# Mutational analysis of a minibinder against a dienelactone hydrolase domain-containing protein

The target was a dienelactone hydrolase domain-containing protein from Mesangiospermae.

Target sequence: MEENGRGKVVLELAKSSEIEAAVLCHPSFVNVDDMKGVKCPISILGAENDHISPPELLKQFEQALSSTSEERHIVKIFPGVAHGWTVRHKADDAAAVKRAQEAHQDMLNWFIQHVKKEHVN

Starting binder sequence: MDSFEELIDFFERAFPGYGVRFRFFRDEDEDVYDLEIELESGLRFQIYIDPNGDAYAILRKSDRTDERERETFVAALELLAELVEANR

Computed backbone of the complex, before any changes:
Amino acid sequence: MEENGRGKVVLELAKSSEIEAAVLCHPSFVNVDDMKGVKCPISILGAENDHISPPELLKQFEQALSSTSEERHIVKIFPGVAHGWTVRHKADDAAAVKRAQEAHQDMLNWFIQHVKKEHVN
Amino acid sequence: MDSFEELIDFFERAFPGYGVRFRFFRDEDEDVYDLEIELESGLRFQIYIDPNGDAYAILRKSDRTDERERETFVAALELLAELVEANR
Repeated sequence: MEENGRGKVVLELAKSSEIEAAVLCHPSFVNVDDMKGVKCPISILGAENDHISPPELLKQFEQALSSTSEERHIVKIFPGVAHGWTVRHKADDAAAVKRAQEAHQDMLNWFIQHVKKEHVN
Repeated sequence: MDSFEELIDFFERAFPGYGVRFRFFRDEDEDVYDLEIELESGLRFQIYIDPNGDAYAILRKSDRTDERERETFVAALELLAELVEANR
């Protein structure tokens, strides 16, 4: 247990068939191999200006998910925001709040979409 | 909506009759905040914020969840999404 990040734990659970759907926001301490064998729909919401999980790394995550999973996935890069923007912002900074809320909306819609669509066959 | 405490208060007020349970705790050793919504079937929705400030949300499977419970969960998320939209 050397990793304190929850992203690796979520991905481990996602490989064990315990998860209906998951969202990771600007994950830290996650690598391309962690994406291999995911068995649930997963969305990764990343920041354009992120040195911990930069867009090029997240694109590699997308490629790994596409090649190793039959489940739907989305990797989305939000322009003009930095690592942590979904939770770390000043409440009186309306522009920062709005950008964080765009990610919160996408997260909620991911779960709404996948719970509603389970019977589509 | 600009804090998880406001989200918890919203869920506790909006969905008392849906068999939704809220769990909130602060782990001072790790500064982790969790929001957990558990339906009567055992279907669980969790939002984690870890010490790195990364956010994750998961919906855990339950083999006992039926269409009615799924619709209840969707309705809860749709109301939360409307609250988020109204605060943009």

All structures and binding effects described here were predicted by computation, and none was measured.

## The binder's third and fourth strands

The first round, F45Y/R60W/A81F, was predicted to be damaging. Tyr45 retained contact with target Phe111, and Trp60 settled against target Leu13, Glu18 and Ile19. Phe81, in the binder's second helix, exchanged target Leu108 for His104 and Met107. The binder shifted and its helix lost contact with target Ile112 and Lys116, perhaps displaced by the added bulk.

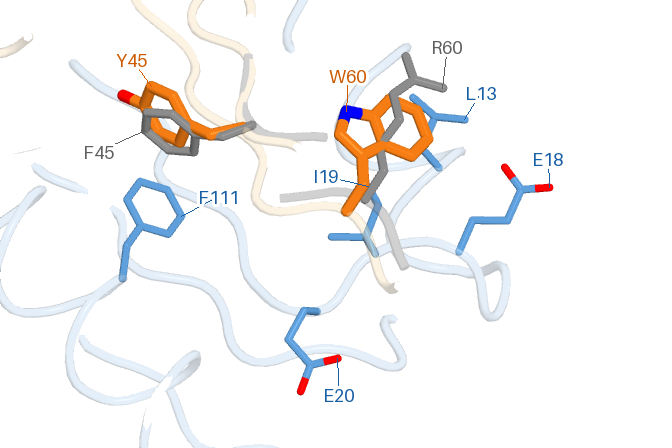
R60W and F45Y near target Leu13, Glu18, Ile19 and Phe111, with old side chains gray, new ones orange and target residues blue. In every panel, a dashed line is a polar contact in that particular model; the discussion ignores those that don't recur across predictions.

D50P/Y56G/E67R was far less likely to bind, by the model, and had no reliable placement. In the parent sequence, Asp50 hydrogen-bonded to the backbone of target Arg6, and Tyr56 lay against target Arg6, Gly7, Val10 and Leu24. Proline cannot reproduce that side-chain bond, and glycine may have destabilized the fourth strand.

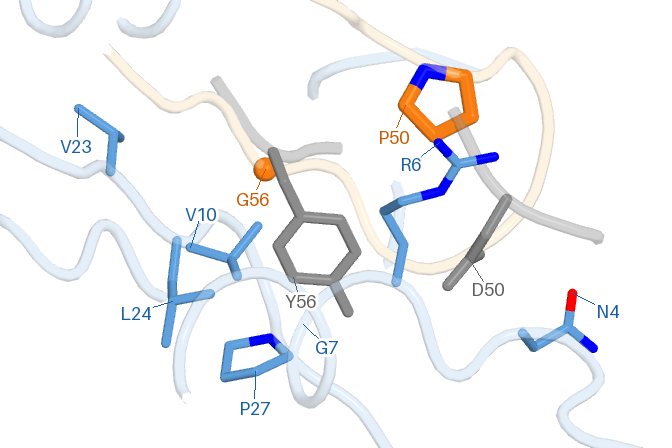
Y56G and D50P near target Arg6, Gly7, Val10 and Leu24.

The predicted effect of D50E/R70V/L80H was negative. Glu50 preserved the bond to target Arg6, so the cost more plausibly arose in the helix. There, Val70 could not replace the arginine's salt bridge to target Glu20, and the more polar His80 gave up leucine's contact with target Leu108.

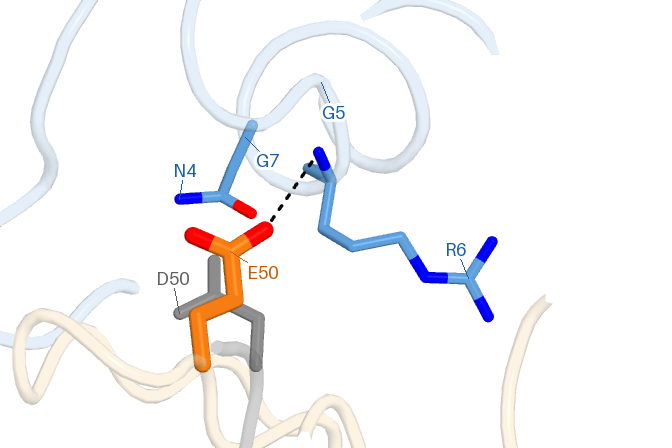
D50E beside target Gly5, Arg6 and Gly7.

E30K/D34T/K61A/V84R was expected to be a weaker binder. Lys61 had stretched along the target loop from Ser17 to Glu20, hydrogen-bonding to its backbone, whereas the short Ala61 reached only Glu20. Arg84 also loosened the contact with target Gln101. Binder positions 30 and 34 had little contact before or after.

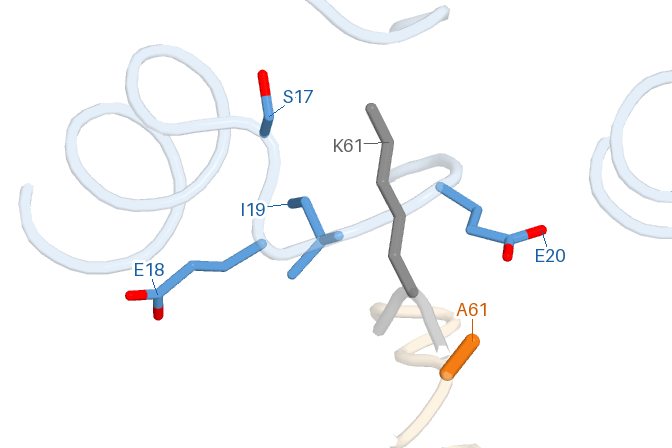
K61A beside the target loop from Ser17 to Glu20.

Y48L/L59R/N87I was predicted to be damaging as well. Leu59 had paired its backbone with target Glu20 and Ala21 while resting against target Phe111. Arg59 instead formed a salt bridge with target Glu18 in a shifted complex, apparently a poor exchange for strand pairing and hydrophobic burial. The other mutated sites were peripheral.

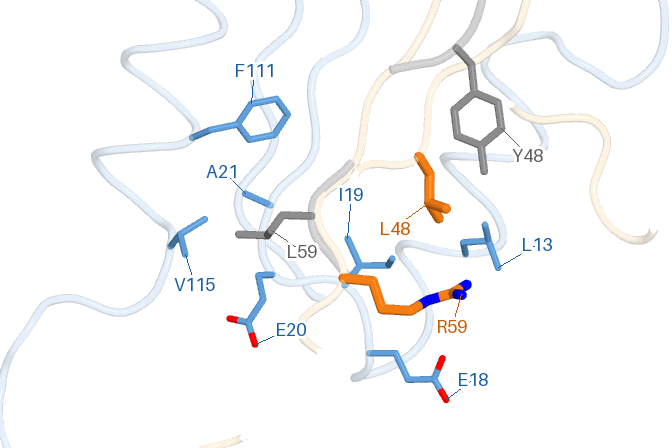
L59R and Y48L near target Glu18, Ile19, Glu20 and Phe111.

For F45Q/I49W/D54S/E78D, the predicted effect was strongly negative, and no dependable complex emerged. Asp54 had hydrogen-bonded to target His26, Ser28 and His83, a network that short, neutral serine would struggle to maintain. However, the other mutations altered residues touching target Phe111, Val87 and Lys116, so no single cause could be assigned.

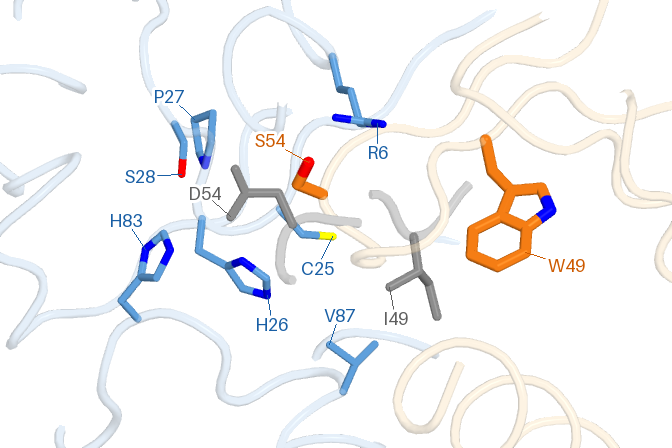
D54S and I49W near target His26, Ser28, His83 and Val87.

## The second helix and the paired strand

A55I/L77T/A81E was predicted to be tolerated, with no clear gain, and the parent sequence was retained. Ile55 kept alanine's backbone pairing with target Cys25. Thr77 withdrew from target Phe111 and Ile112, and Glu81 from target Leu108. As the binder shifted, its Ser3 and Phe4 reached target Val87, which may have compensated.

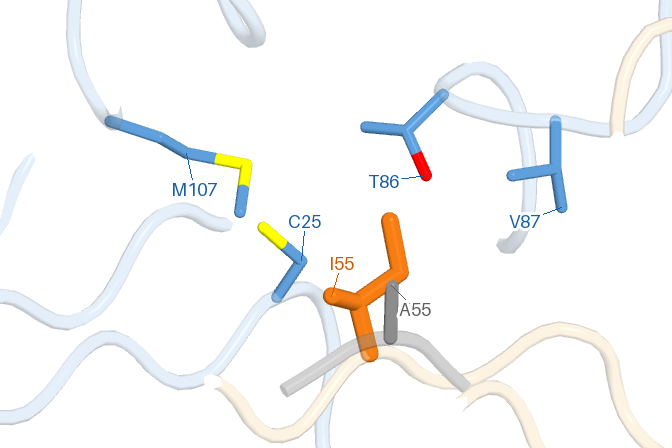
A55I near target Cys25, Val87 and Met107.

With M1F/G53P/A57T/R60H, the binder was much less likely to bind, by the model, and could not be placed with confidence. Gly53 had made a backbone hydrogen bond to target Arg88, in a conformation that rigid proline might not adopt. Ala57 had paired with target Val23 and faced target Met107 and Phe111, where branched threonine may have been crowded.

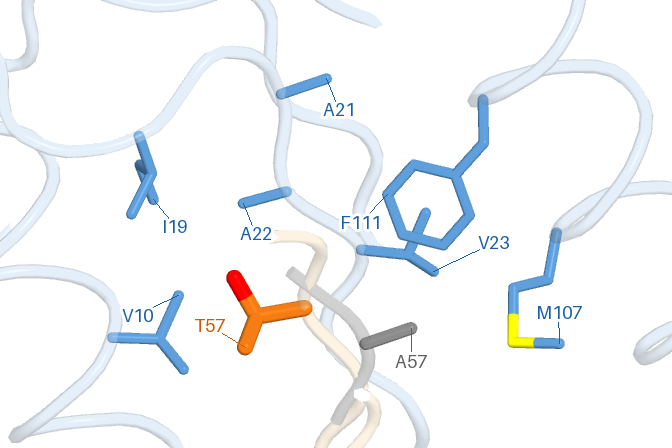
A57T near target Val23, Met107 and Phe111.

A57L/L59F/K61E/E67A was expected to be a far weaker binder, again without a credible bound structure. It enlarged both fourth-strand side chains facing target Phe111 and brought a negative charge near target Glu18 and Glu20. Crowding and repulsion were both plausible explanations.

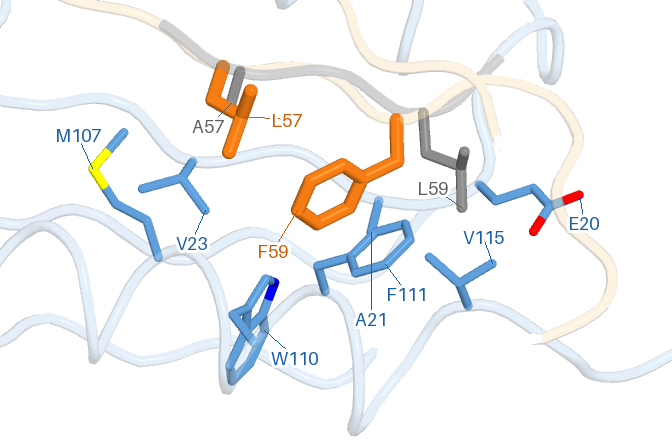
L59F and A57L near target Val23, Met107, Phe111 and Val115.

The predicted effect of P51T/L59S/L80M was negative. Small, polar Ser59 lost leucine's backbone pairing and its contact with target Phe111, while Met80 only grazed target Leu108. The binder shifted, and its Lys61 parted from target Ser17 and Ile19, suggesting that this end of the strand had loosened.

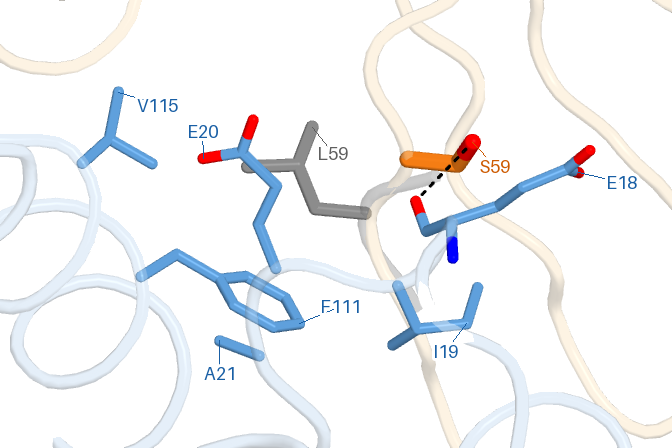
L59S near target Glu20, Ala21 and Phe111.

D2P/L59A/E78W was predicted to be damaging. Ala59 kept the backbone pairing and touched target Phe111 and Val115, but the helix moved substantially. Trp78 lay against target Arg6, whereas glutamate had formed a salt bridge with target Lys116. New contacts, including Pro2 against target Arg88, apparently did not offset the helix's displacement.

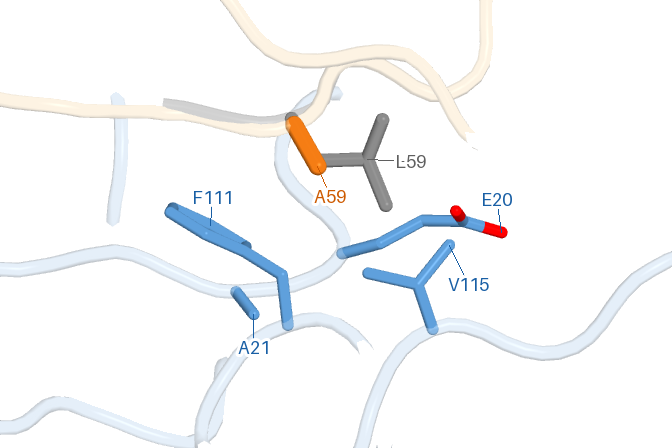
L59A near target Glu20, Ala21, Phe111 and Val115.

D2E/R70F/F73Y was also less likely to bind, by the model. Phe70 forfeited the salt bridge to target Glu20, and Tyr73 lost phenylalanine's contact with target Val115. Glu2 met target Arg88 in the rearranged complex. As with R70V, the result suggested that this acidic site preferred a positive partner.

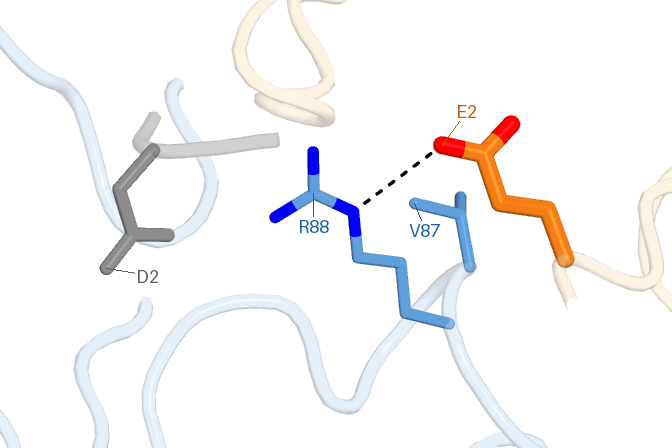
D2E near target Val87 and Arg88, with the old binder laid onto the new pose.

## The loops and the interface margins

N52L/A55L/E85S was predicted to be advantageous and became the parent sequence. Leu55 preserved the pairing with target Cys25 and extended to target Val87 and Met107, probably filling hydrophobic space that alanine had left empty. Leu52 lost a backbone bond to target Arg88 but touched target Gly5 as well as Phe29. Ser85 gained a hydrogen bond to target Gln105. These contributions could not be separated.

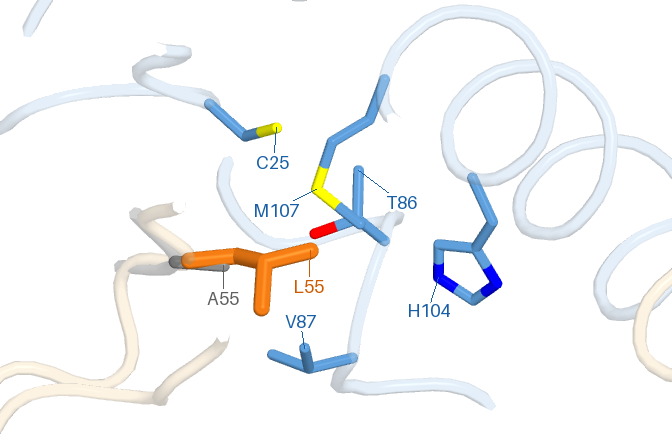
A55L near target Cys25, Val87 and Met107.

The predicted effect of D29N/E30D/Y56N/I58V was neutral, and it was not carried forward. Asn56 retained only target Leu24 among the tyrosine's partners, while Val58 still touched target Val10 and Ile19. New hydrogen bonds from binder Gln46 and Tyr48 to target Asn4 and Gly5 may have compensated. An aromatic ring at position 56 therefore seemed dispensable.

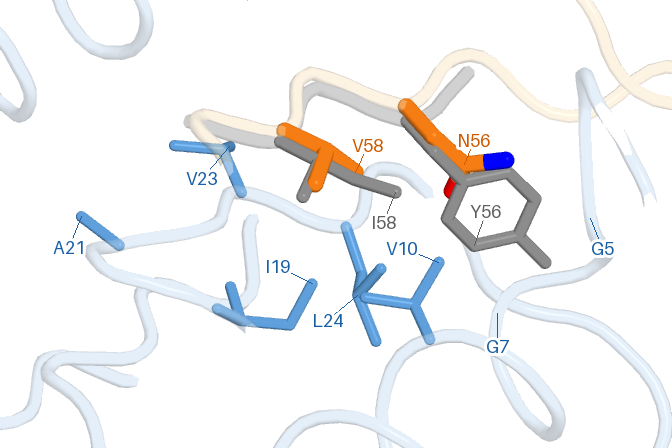
Y56N and I58V near target Gly7, Val10, Ile19 and Leu24.

E30Y/S62A/E67R/A81N was expected to be a stronger binder and replaced the parent sequence. The ring of Tyr30 lay against target Val87 and Arg88, which glutamate had scarcely reached, and neighboring binder Asp29 gained backbone pairing with target His89 and a salt bridge to target Lys90. Arg67 reached target His119, and Asn81 added the polar target Gln105 to its Leu108 contact. Ala62 made little contact. The gain probably reflected this broadening of the interface.

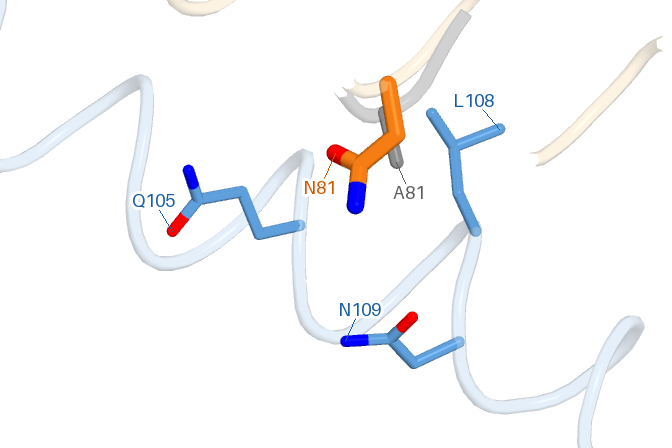
A81N near target Gln105, Leu108 and Asn109.

P51L/D54E/E78L was predicted to be damaging. The longer Glu54 still hydrogen-bonded to target Ser28 but no longer to His26 or His83, suggesting that charge alone was insufficient. Leu78 kept contact with target Ile112 but surrendered the salt bridge to target Lys116, and Leu51 lost proline's contact with target Asn4.

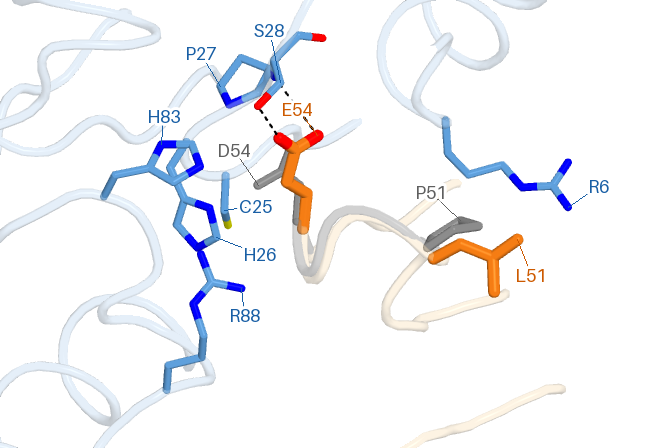
D54E and P51L near target His26, Ser28 and His83.

For P51H/L52W/R60Y/V74E, the predicted effect was strongly negative. Trp52 gained contact with target Glu2 and Arg88, but His51 hardly touched target Asn4. Tyr60 lost a salt bridge to target Glu18, and charged Glu74 left the surface that valine had covered on target Val115 and Lys116. The binder shifted and its Asp29 bonds to the target broke, so the disruption appeared widespread.

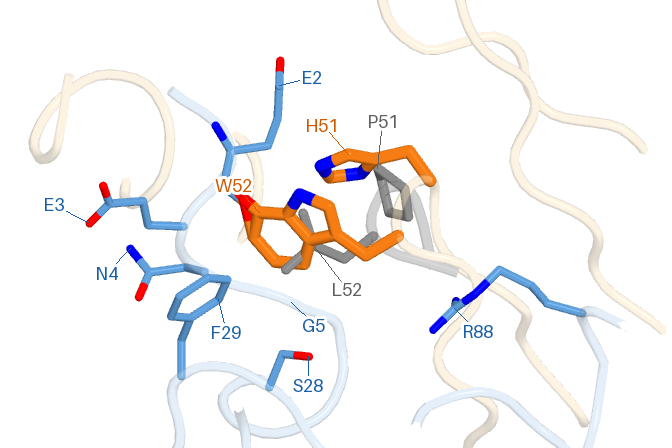
L52W and P51H near target Glu2, Asn4, Gly5 and Phe29.

Y48W/D54T/R88F was expected to be a weaker binder. Trp48 stayed against target Arg6, but Thr54, like glutamate, kept hydrogen bonding to target Ser28 while losing it to His26 and His83. Binder Phe88 traded a hydrogen bond with target His104 for contact with target Val97 and Gln101. The lost polar interactions probably outweighed the added packing.

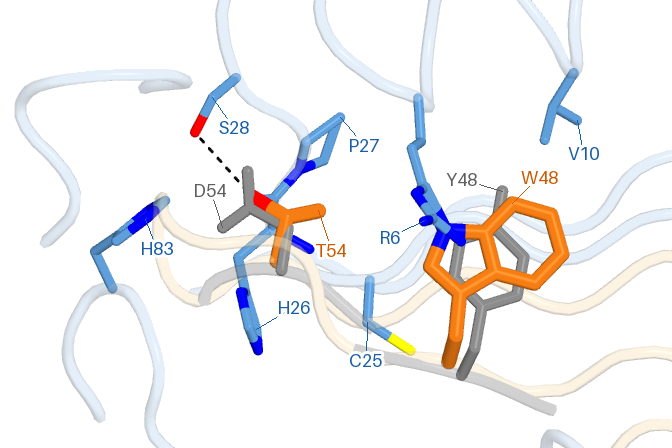
D54T and Y48W near target Arg6, His26, Ser28 and His83.

## The interface as a whole

The best design combined N52L/A55L/E85S with E30Y/S62A/E67R/A81N. By the model, it was far more likely to bind than the starting sequence, and its interface was predicted with confidence.

Final binder sequence: MDSFEELIDFFERAFPGYGVRFRFFRDEDYDVYDLEIELESGLRFQIYIDPLGDLYAILRKADRTDRRERETFVAALELLNELVSANR

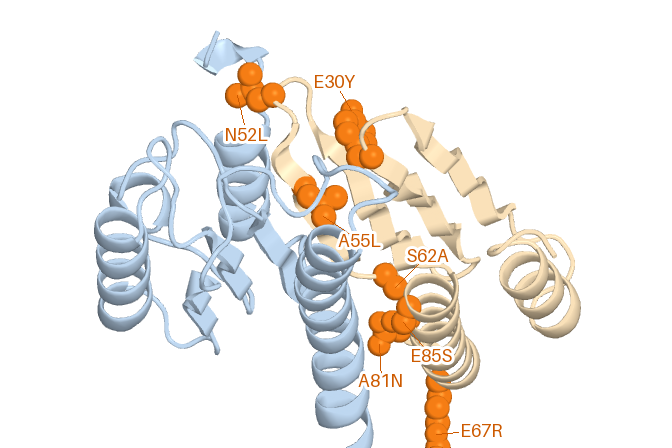
The final complex, with the target pale blue, the binder pale orange and side chains that differ from the start as orange spheres.

The predictions favored a binder strand paired with the target backbone from Glu20 to Cys25, carrying side chains sized to the adjoining hydrophobic surface. These were leucine at 55 toward target Val87 and Met107, alanine at 57 toward Met107 and Phe111, and leucine at 59 toward Phe111. Gly53 and Asp54 secured one end, with aspartate best matching target His26, Ser28 and His83, and Lys61 held the other. Binder positions 56 and 58 accepted asparagine and valine.

In the helix, the predictions favored hydrophobic residues at 73, 74 and 80 against target Val115 and Leu108, together with Arg70 and Glu78 opposite target Glu20 and Lys116. At the margins, they favored Tyr30 against target Val87 and Arg88, Leu52 against target Phe29, Arg67 near target His119, and small polar residues at 81 and 85 near target Gln105.

Because mutations were always tested in groups, each preference remained an inference. The changes the predictions most consistently disfavored were replacing binder Asp54 or Leu59, enlarging Ala57, and removing the charge complementarity of Lys61, Arg70 or Glu78.